Interviewer: The binder covers a patch of loops and neighbouring strands on an acyltransferase from an unclassified Cryobacterium.

The target sequence is: MGIAVDRDGTLNIGEHVFLNQGVSIAARTTITIGDHTKIADLVTIQDTNYHRVSPDEPVVSAPITIGRNVWLGRLSIISPGVTIGDNAVVAAGSIVTKDVMPNTVVAGTPAKFLRSFTTPPGWVRD

The starting 82-residue minibinder is: SNNPEITEEELEKAMKSKKEAKELAKSFAKKLREAGMELNRHNLKSIMDFFARKYPKYQNEESIKKMKELYELIAKELGLPQ

Modelled complex:
Amino acid sequence: MGIAVDRDGTLNIGEHVFLNQGVSIAARTTITIGDHTKIADLVTIQDTNYHRVSPDEPVVSAPITIGRNVWLGRLSIISPGVTIGDNAVVAAGSIVTKDVMPNTVVAGTPAKFLRSFTTPPGWVRD
Amino acid sequence: SNNPEITEEELEKAMKSKKEAKELAKSFAKKLREAGMELNRHNLKSIMDFFARKYPKYQNEESIKKMKELYELIAKELGLPQ
């Protein structure tokens, strides 16, 4: 597991967060992970691209907010500036480049909406 | 295909006009239905809270009241019980 917090970066990890083997987190701005979130093997959470695409474009760095009770599937990648809503599921191997609404499942490269589901208040994924 | 989304421009218009709020509620409810989302009031509130956090200039008391009104309009359009 590799955690790199830049001098000006902040990493906020909530209570009862599970981080499996090989998770990589790089915070140049702010990464927040809500309570009860489960992060599976080899997930990458990186709030900066480190390099510009072209001389006329800035380096993209923007905060990542991962909500409460989220499930990030094995080998998924969370891109700069993404907000993941509470209870969301990111399927294994997905590359998340846009926000994920609460109580939804997304999958693919790039990740797309698959379906939604309901939860009672306070539900925690076991 | 279409991710249900409320843009900042749509929200700004809805915060300033009841007519715009009703129009946004209709269009967003339609997007939620077309995406196949099944919702209860609790989960709809989570969606509205998600967008409220995304656009921080609406964190004041007046905006919070109007966000609650928009939530109620969307719930009505979706036919969600009280």

Designer: Every structure and shift in binding here comes from prediction, not measurement.

Interviewer: We begin with His42Asn and Asp49Lys in the binder's third helix. His42 rests against target Pro121; Asp49 has no lasting target contact. Do these changes improve affinity?

Designer: Yes, predicted affinity improves, and this becomes the parent sequence for further changes. Asn42 keeps the Pro121 contact and hydrogen-bonds to target Thr119 and the backbone of Thr119 and Pro120. Its short amide seems suited to that loop, though Lys49, without a steady partner, may contribute.

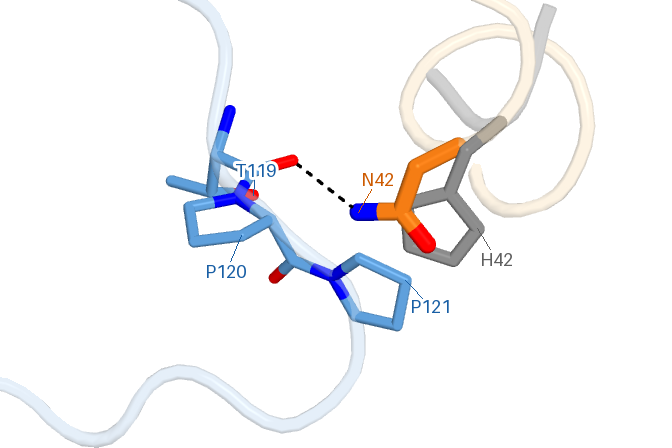
His42Asn beside target Thr119, Pro120 and Pro121, with the old side chain gray, the new orange and target residues blue. Here and below, any dashes link polar atoms that lie close in one sampled model; only those that persist from model to model count as bonds in the text.

Interviewer: Binder Asn43 touches target Asn103 and Thr118 and hydrogen-bonds to the Phe117 and Thr119 backbone; Arg53 pairs with target Asp86. What happens with Asn43Pro and Arg53Val?

Designer: Predicted binding falls sharply. Pro43 keeps its neighbours but cannot donate hydrogen bonds, and Val53 trades the salt bridge for contact with target Thr65. Either loss could matter.

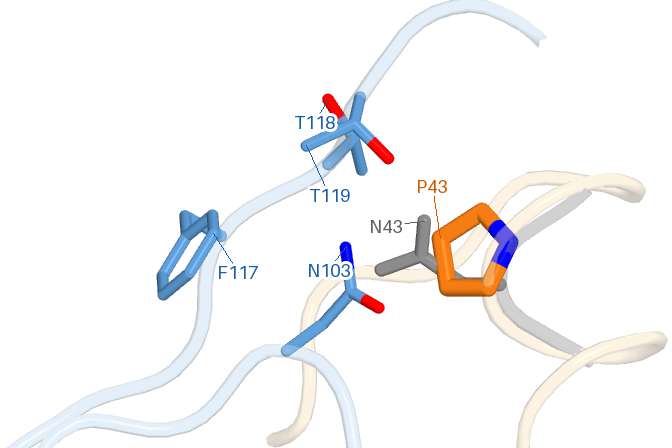
Asn43Pro beside target Asn103 and Phe117 to Thr119.

Interviewer: Binder Asn40 touches target Thr118, and Lys54 forms a salt bridge with target Asp99. Which way do Asn40Met and Lys54Glu shift affinity?

Designer: Steeply downward in the prediction, with no reliable placement of the binder. Repulsion between Glu54 and Asp99 is one possible cause.

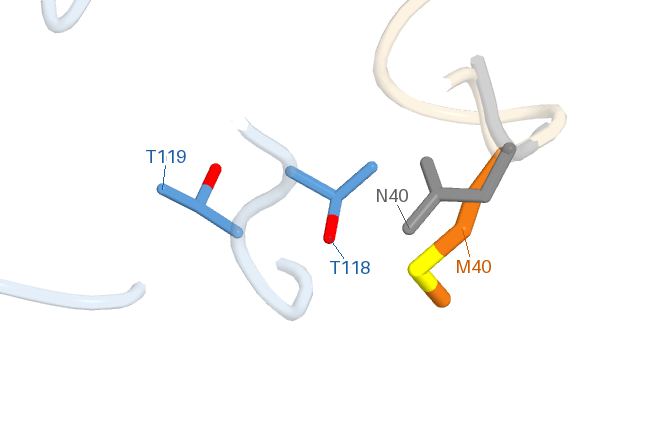
Asn40Met beside target Thr118 and Thr119.

Interviewer: Binder Ser46 meets target Pro102, while Phe50 covers target Thr83, Gly85 and Asp99 through Pro102. Do Ser46Thr and Phe50Asp improve affinity?

Designer: No, predicted affinity drops greatly, and no convincing complex emerges. A small, charged carboxylate probably cannot replace that broad aromatic contact, although Thr46 may share the blame.

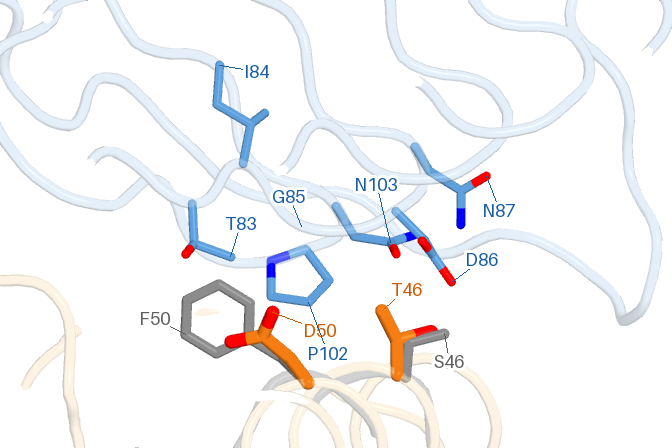
Phe50Asp and Ser46Thr laid onto the parent's pose, near target Thr83, Gly85 and Pro102.

Interviewer: In a binder loop, Glu38 makes a backbone hydrogen bond to target Ser116 and touches Thr118, which Leu39 grazes. What happens with Glu38Gln and Leu39Phe?

Designer: Binding is expected to go down. Gln38 keeps the bond but leaves Thr118, Phe39 gains nothing, and binder Met37 loses target Thr104. The bulkier ring may unsettle the loop.

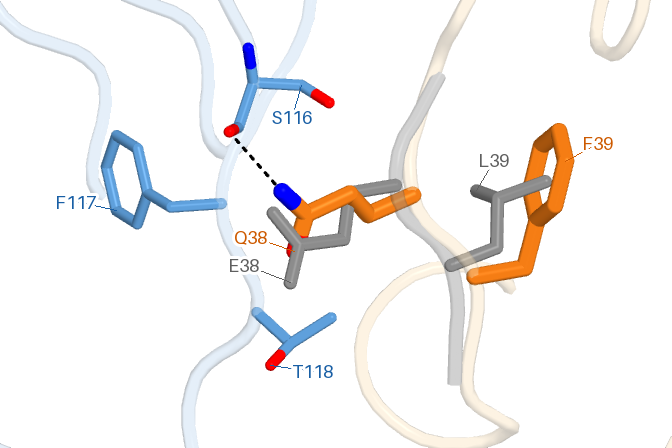
Glu38Gln and Leu39Phe beside target Ser116 to Thr118.

Interviewer: Phe28, in the binder's second helix, has no regular target partner. Which direction do you predict for Phe28Tyr?

Designer: Upward; computed affinity rises, and Tyr28 joins the parent sequence. It brushes target Met101, which binder Pro4 now touches too. The hydroxyl may help settle this edge of the interface.

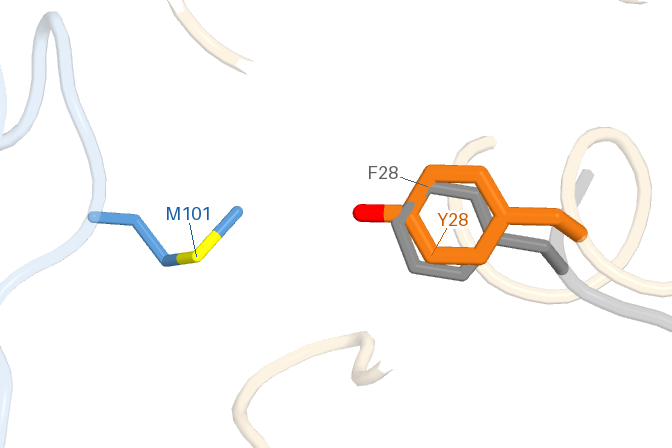
Phe28Tyr beside target Met101.

Interviewer: Binder Phe50 lies across the target patch around Gly85 and Pro102, and Arg53 pairs with target Asp86. Do Phe50Ile and Arg53Gln improve affinity?

Designer: No, modelled affinity plunges. The binder relocates, with Ile50 against target Met1, Ile3, Ile13 and Leu19, and Gln53 bonded to target Val17's backbone. Losing both ring and charge probably unmoors it.

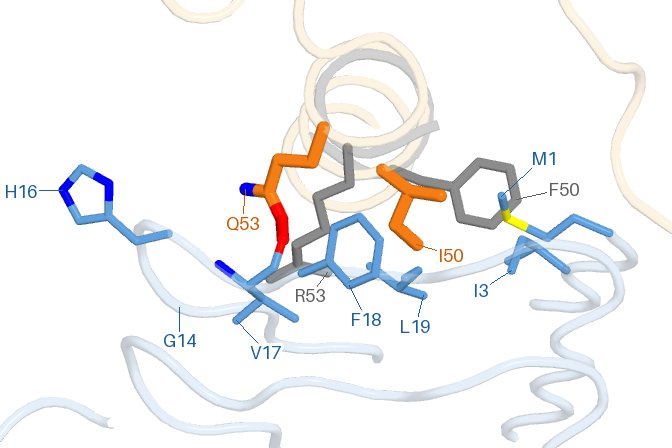
Phe50Ile and Arg53Gln near target Met1, Ile3, Val17 and Leu19, with the parent laid onto the variant's pose.

Interviewer: Binder Tyr28 skims target Met101; Asn43 hydrogen-bonds to target Asn103 and the Phe117 and Thr119 backbone. What happens with Tyr28Leu and Asn43Glu?

Designer: Predicted binding goes far down. Leu28 loses contact, and Glu43 keeps only the Thr119 bond of the three. Glutamate, longer and lacking the amide donor, probably fits poorly.

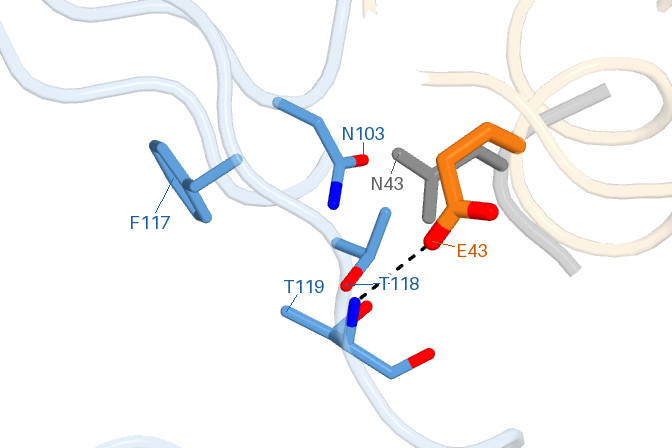
Asn43Glu beside target Asn103 and Phe117 to Thr119.

Interviewer: With binder Asn43 in that same network and Glu38's backbone bonded to target Ser116, which way do Glu38Arg and Asn43Asp shift affinity?

Designer: Sharply downward, as computed. Arg38 only grazes target Ser116 and Thr118, and Asp43 loses the Phe117 bond. Aspartate matches asparagine in size, suggesting that the neutral amide matters.

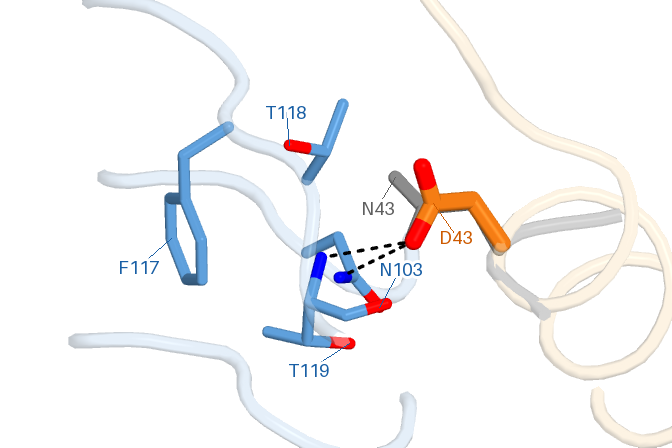
Asn43Asp beside target Asn103 and Phe117 to Thr119.

Interviewer: Binder Glu38 bonds to target Ser116, and Asn42 to target Thr119 and Pro120. Do Glu38Pro and Asn42His improve affinity?

Designer: No, predicted affinity drops heavily. Pro38 lies against target Ser116 through Thr118, and His42 against Pro121, but both positions lose their hydrogen bonds. Packing apparently cannot compensate.

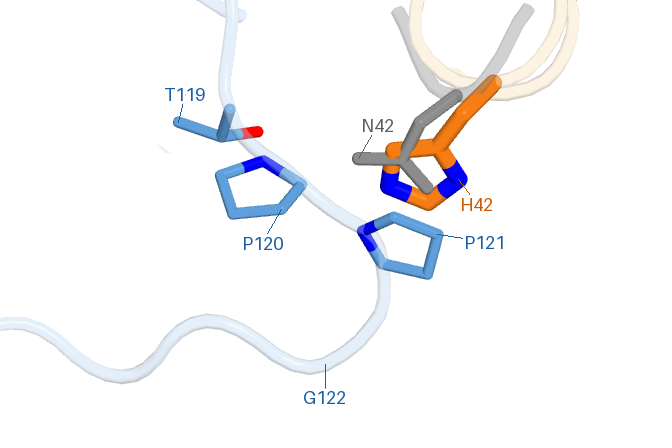
Asn42His beside target Thr119 to Gly122.

Interviewer: What happens with Asn42Arg alone, replacing the amide that bonds to target Thr119 and Pro120?

Designer: Binding is expected to fall steeply. Arg42 retains only the Thr119 backbone bond and Pro121 contact, while binder Asn40 and Asn43 also lose bonds. The long side chain seems to disrupt the surrounding network.

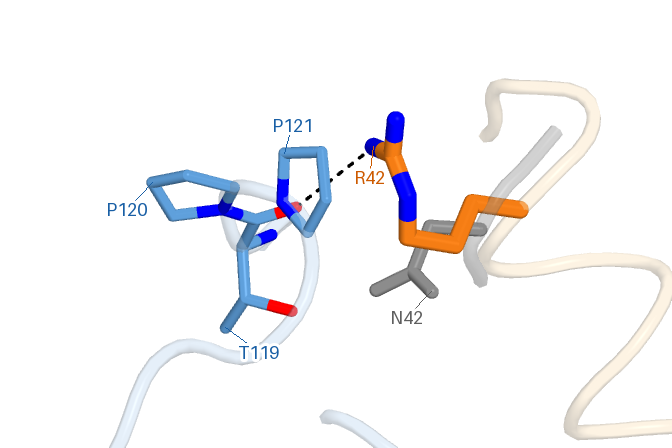
Asn42Arg beside target Thr119 to Pro121.

Interviewer: Binder Asn42 bonds to that same loop, and Ser46 sits against target Pro102. Which direction for Asn42Leu and Ser46Tyr?

Designer: Far downward in the prediction. Leu42 touches target Pro121, but its side chain cannot hydrogen-bond. Tyr46 still meets Pro102, and its bulk might explain why binder Met37 and Asn40 lose contacts.

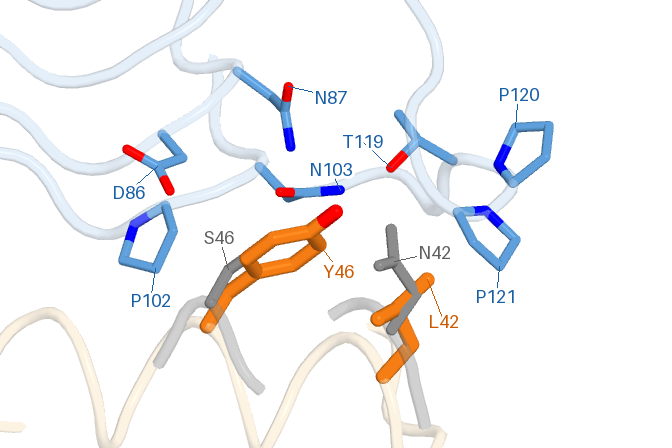
Ser46Tyr and Asn42Leu near target Pro102 and Thr119 to Pro121.

Interviewer: Binder Ile47 rests on target Met101 and Pro102, and Lys54 pairs with target Asp99. Do Ile47Met and Lys54Asp improve affinity?

Designer: No, computed affinity drops greatly. Met47 keeps only Met101, and Asp54 puts a negative charge near Asp99, probably turning attraction into repulsion.

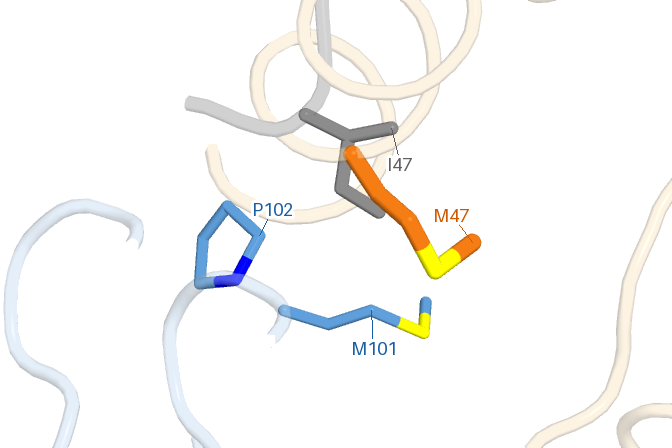
Ile47Met beside target Met101 and Pro102.

Interviewer: Binder Glu5 has no stable target contact, while Glu38 has its backbone bond to target Ser116. What happens with Glu5Thr and Glu38Lys?

Designer: Predicted binding goes up, and both enter the parent sequence. Lys38 keeps the bond and lies against target Ser116 and Phe117. That packing may help, though Thr5, still without a partner, could act indirectly.

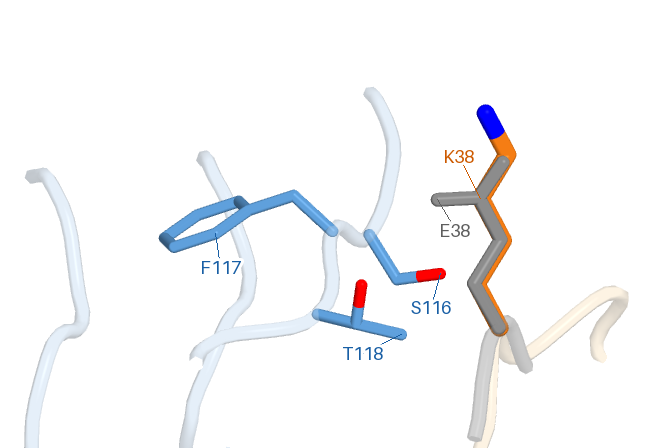
Glu38Lys beside target Ser116 to Thr118.

Interviewer: Binder Ala35 just reaches target Phe113, and Lys38 lies along target Ser116 and Phe117. Which way do Ala35Arg and Lys38Arg shift affinity?

Designer: Neither way; predicted affinity is about unchanged, so the parent sequence stays. Arg38 reproduces lysine's contacts, and Arg35 leans on Phe113 without evident benefit.

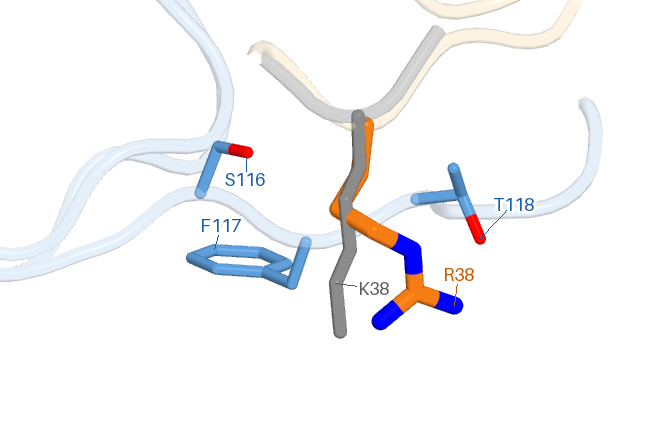
Lys38Arg beside target Ser116 to Thr118.

Interviewer: Binder Tyr28 lightly touches target Met101. Does Tyr28Trp improve affinity?

Designer: No, modelled affinity drops sharply. Trp28 still brushes Met101, and binder Lys38 loses its packing against target Ser116. The contacts don't explain so large a fall.

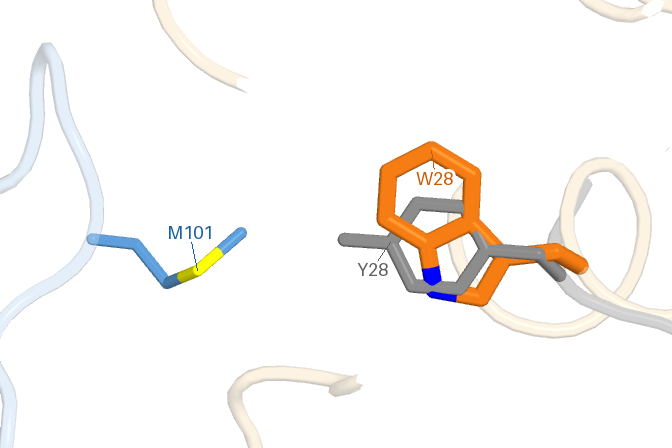
Tyr28Trp beside target Met101.

Interviewer: Binder Phe51 presses against target Met101, which Tyr28 skims. What happens with Tyr28Met and Phe51Met?

Designer: Binding is predicted to go down. Met51 keeps that contact, but Met28 loses it. Flexible chains may support this region less well than the original rings.

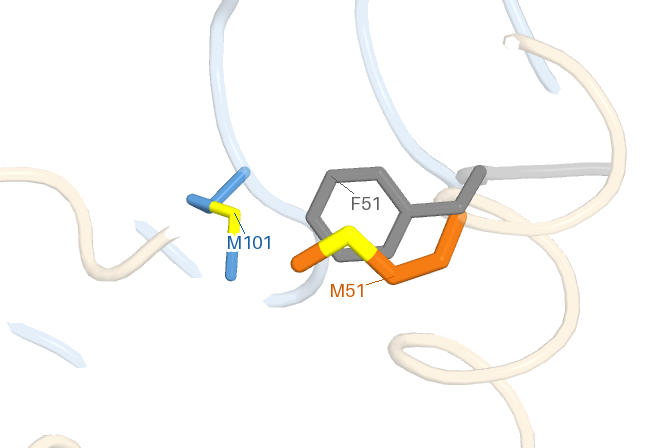
Phe51Met beside target Met101.

Interviewer: Binder Ile47 contacts target Met101 and Pro102, with Tyr28 at Met101's edge. Which direction for Tyr28Arg and Ile47Val?

Designer: Strongly downward, as modelled. Val47 keeps both partners, Arg28 has none, and hydrogen bonds rearrange around binder Asn42 and Asn43. Altered packing might shift the helix, but the cause is uncertain.

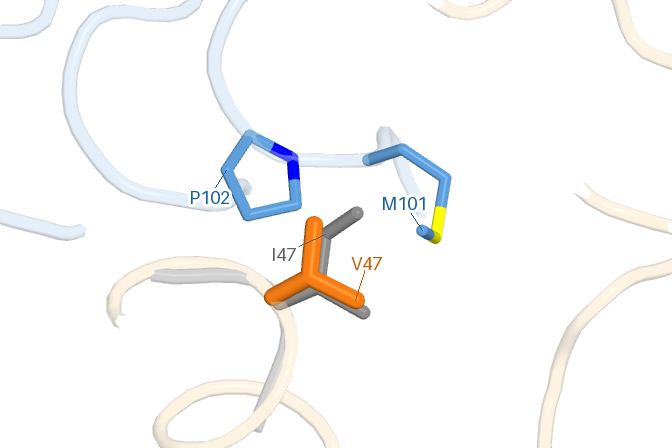
Ile47Val beside target Met101 and Pro102.

Interviewer: Binder Pro4 touches target Met101, and Leu39 grazes target Thr118. Do Pro4Phe and Leu39Asn improve affinity?

Designer: No, predicted affinity drops. Phe4 adds target Phe113, but Asn39 loses contact, and binder Asn3 and Asn42 each lose a bond to the target backbone. Those losses probably outweigh the extra packing.

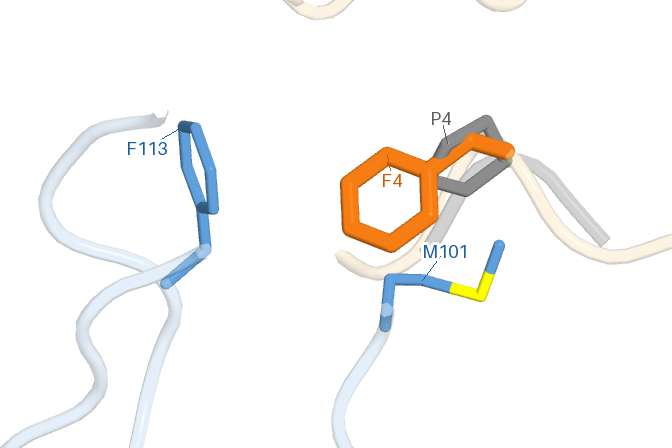
Pro4Phe beside target Met101 and Phe113.

Interviewer: Which design is best overall?

Designer: The one carrying Glu5Thr, Phe28Tyr, Glu38Lys, His42Asn and Asp49Lys, predicted to bind far better than the start: SNNPTITEEELEKAMKSKKEAKELAKSYAKKLREAGMKLNRNNLKSIMKFFARKYPKYQNEESIKKMKELYELIAKELGLPQ

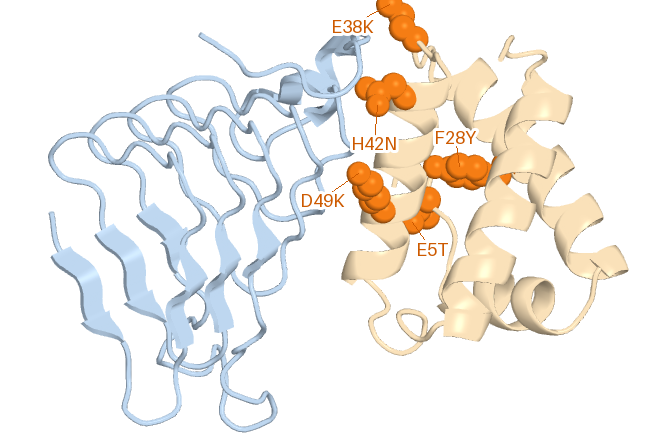
The final complex, with the target pale blue, the binder pale orange and changed side chains as orange spheres.

Interviewer: What does this target want from a binder?

Designer: The predictions favor short, neutral amides at binder positions 42 and 43, hydrogen-bonding along the target backbone between Phe117 and Pro120. They favor hydrophobic cover around target Met101 and Pro102 from binder Ile47, Phe50 and Phe51, with a small Ser46 alongside and tyrosine at 28. Positive binder residues 53 and 54 complement target Asp86 and Asp99, while lysine, or probably arginine, suits binder position 38.

They argue against replacing either asparagine, removing the ring at 50, or placing an acid at 54 or tryptophan at 28. Most changes come in pairs, so the evidence for individual side chains is firmest at binder positions 28 and 42.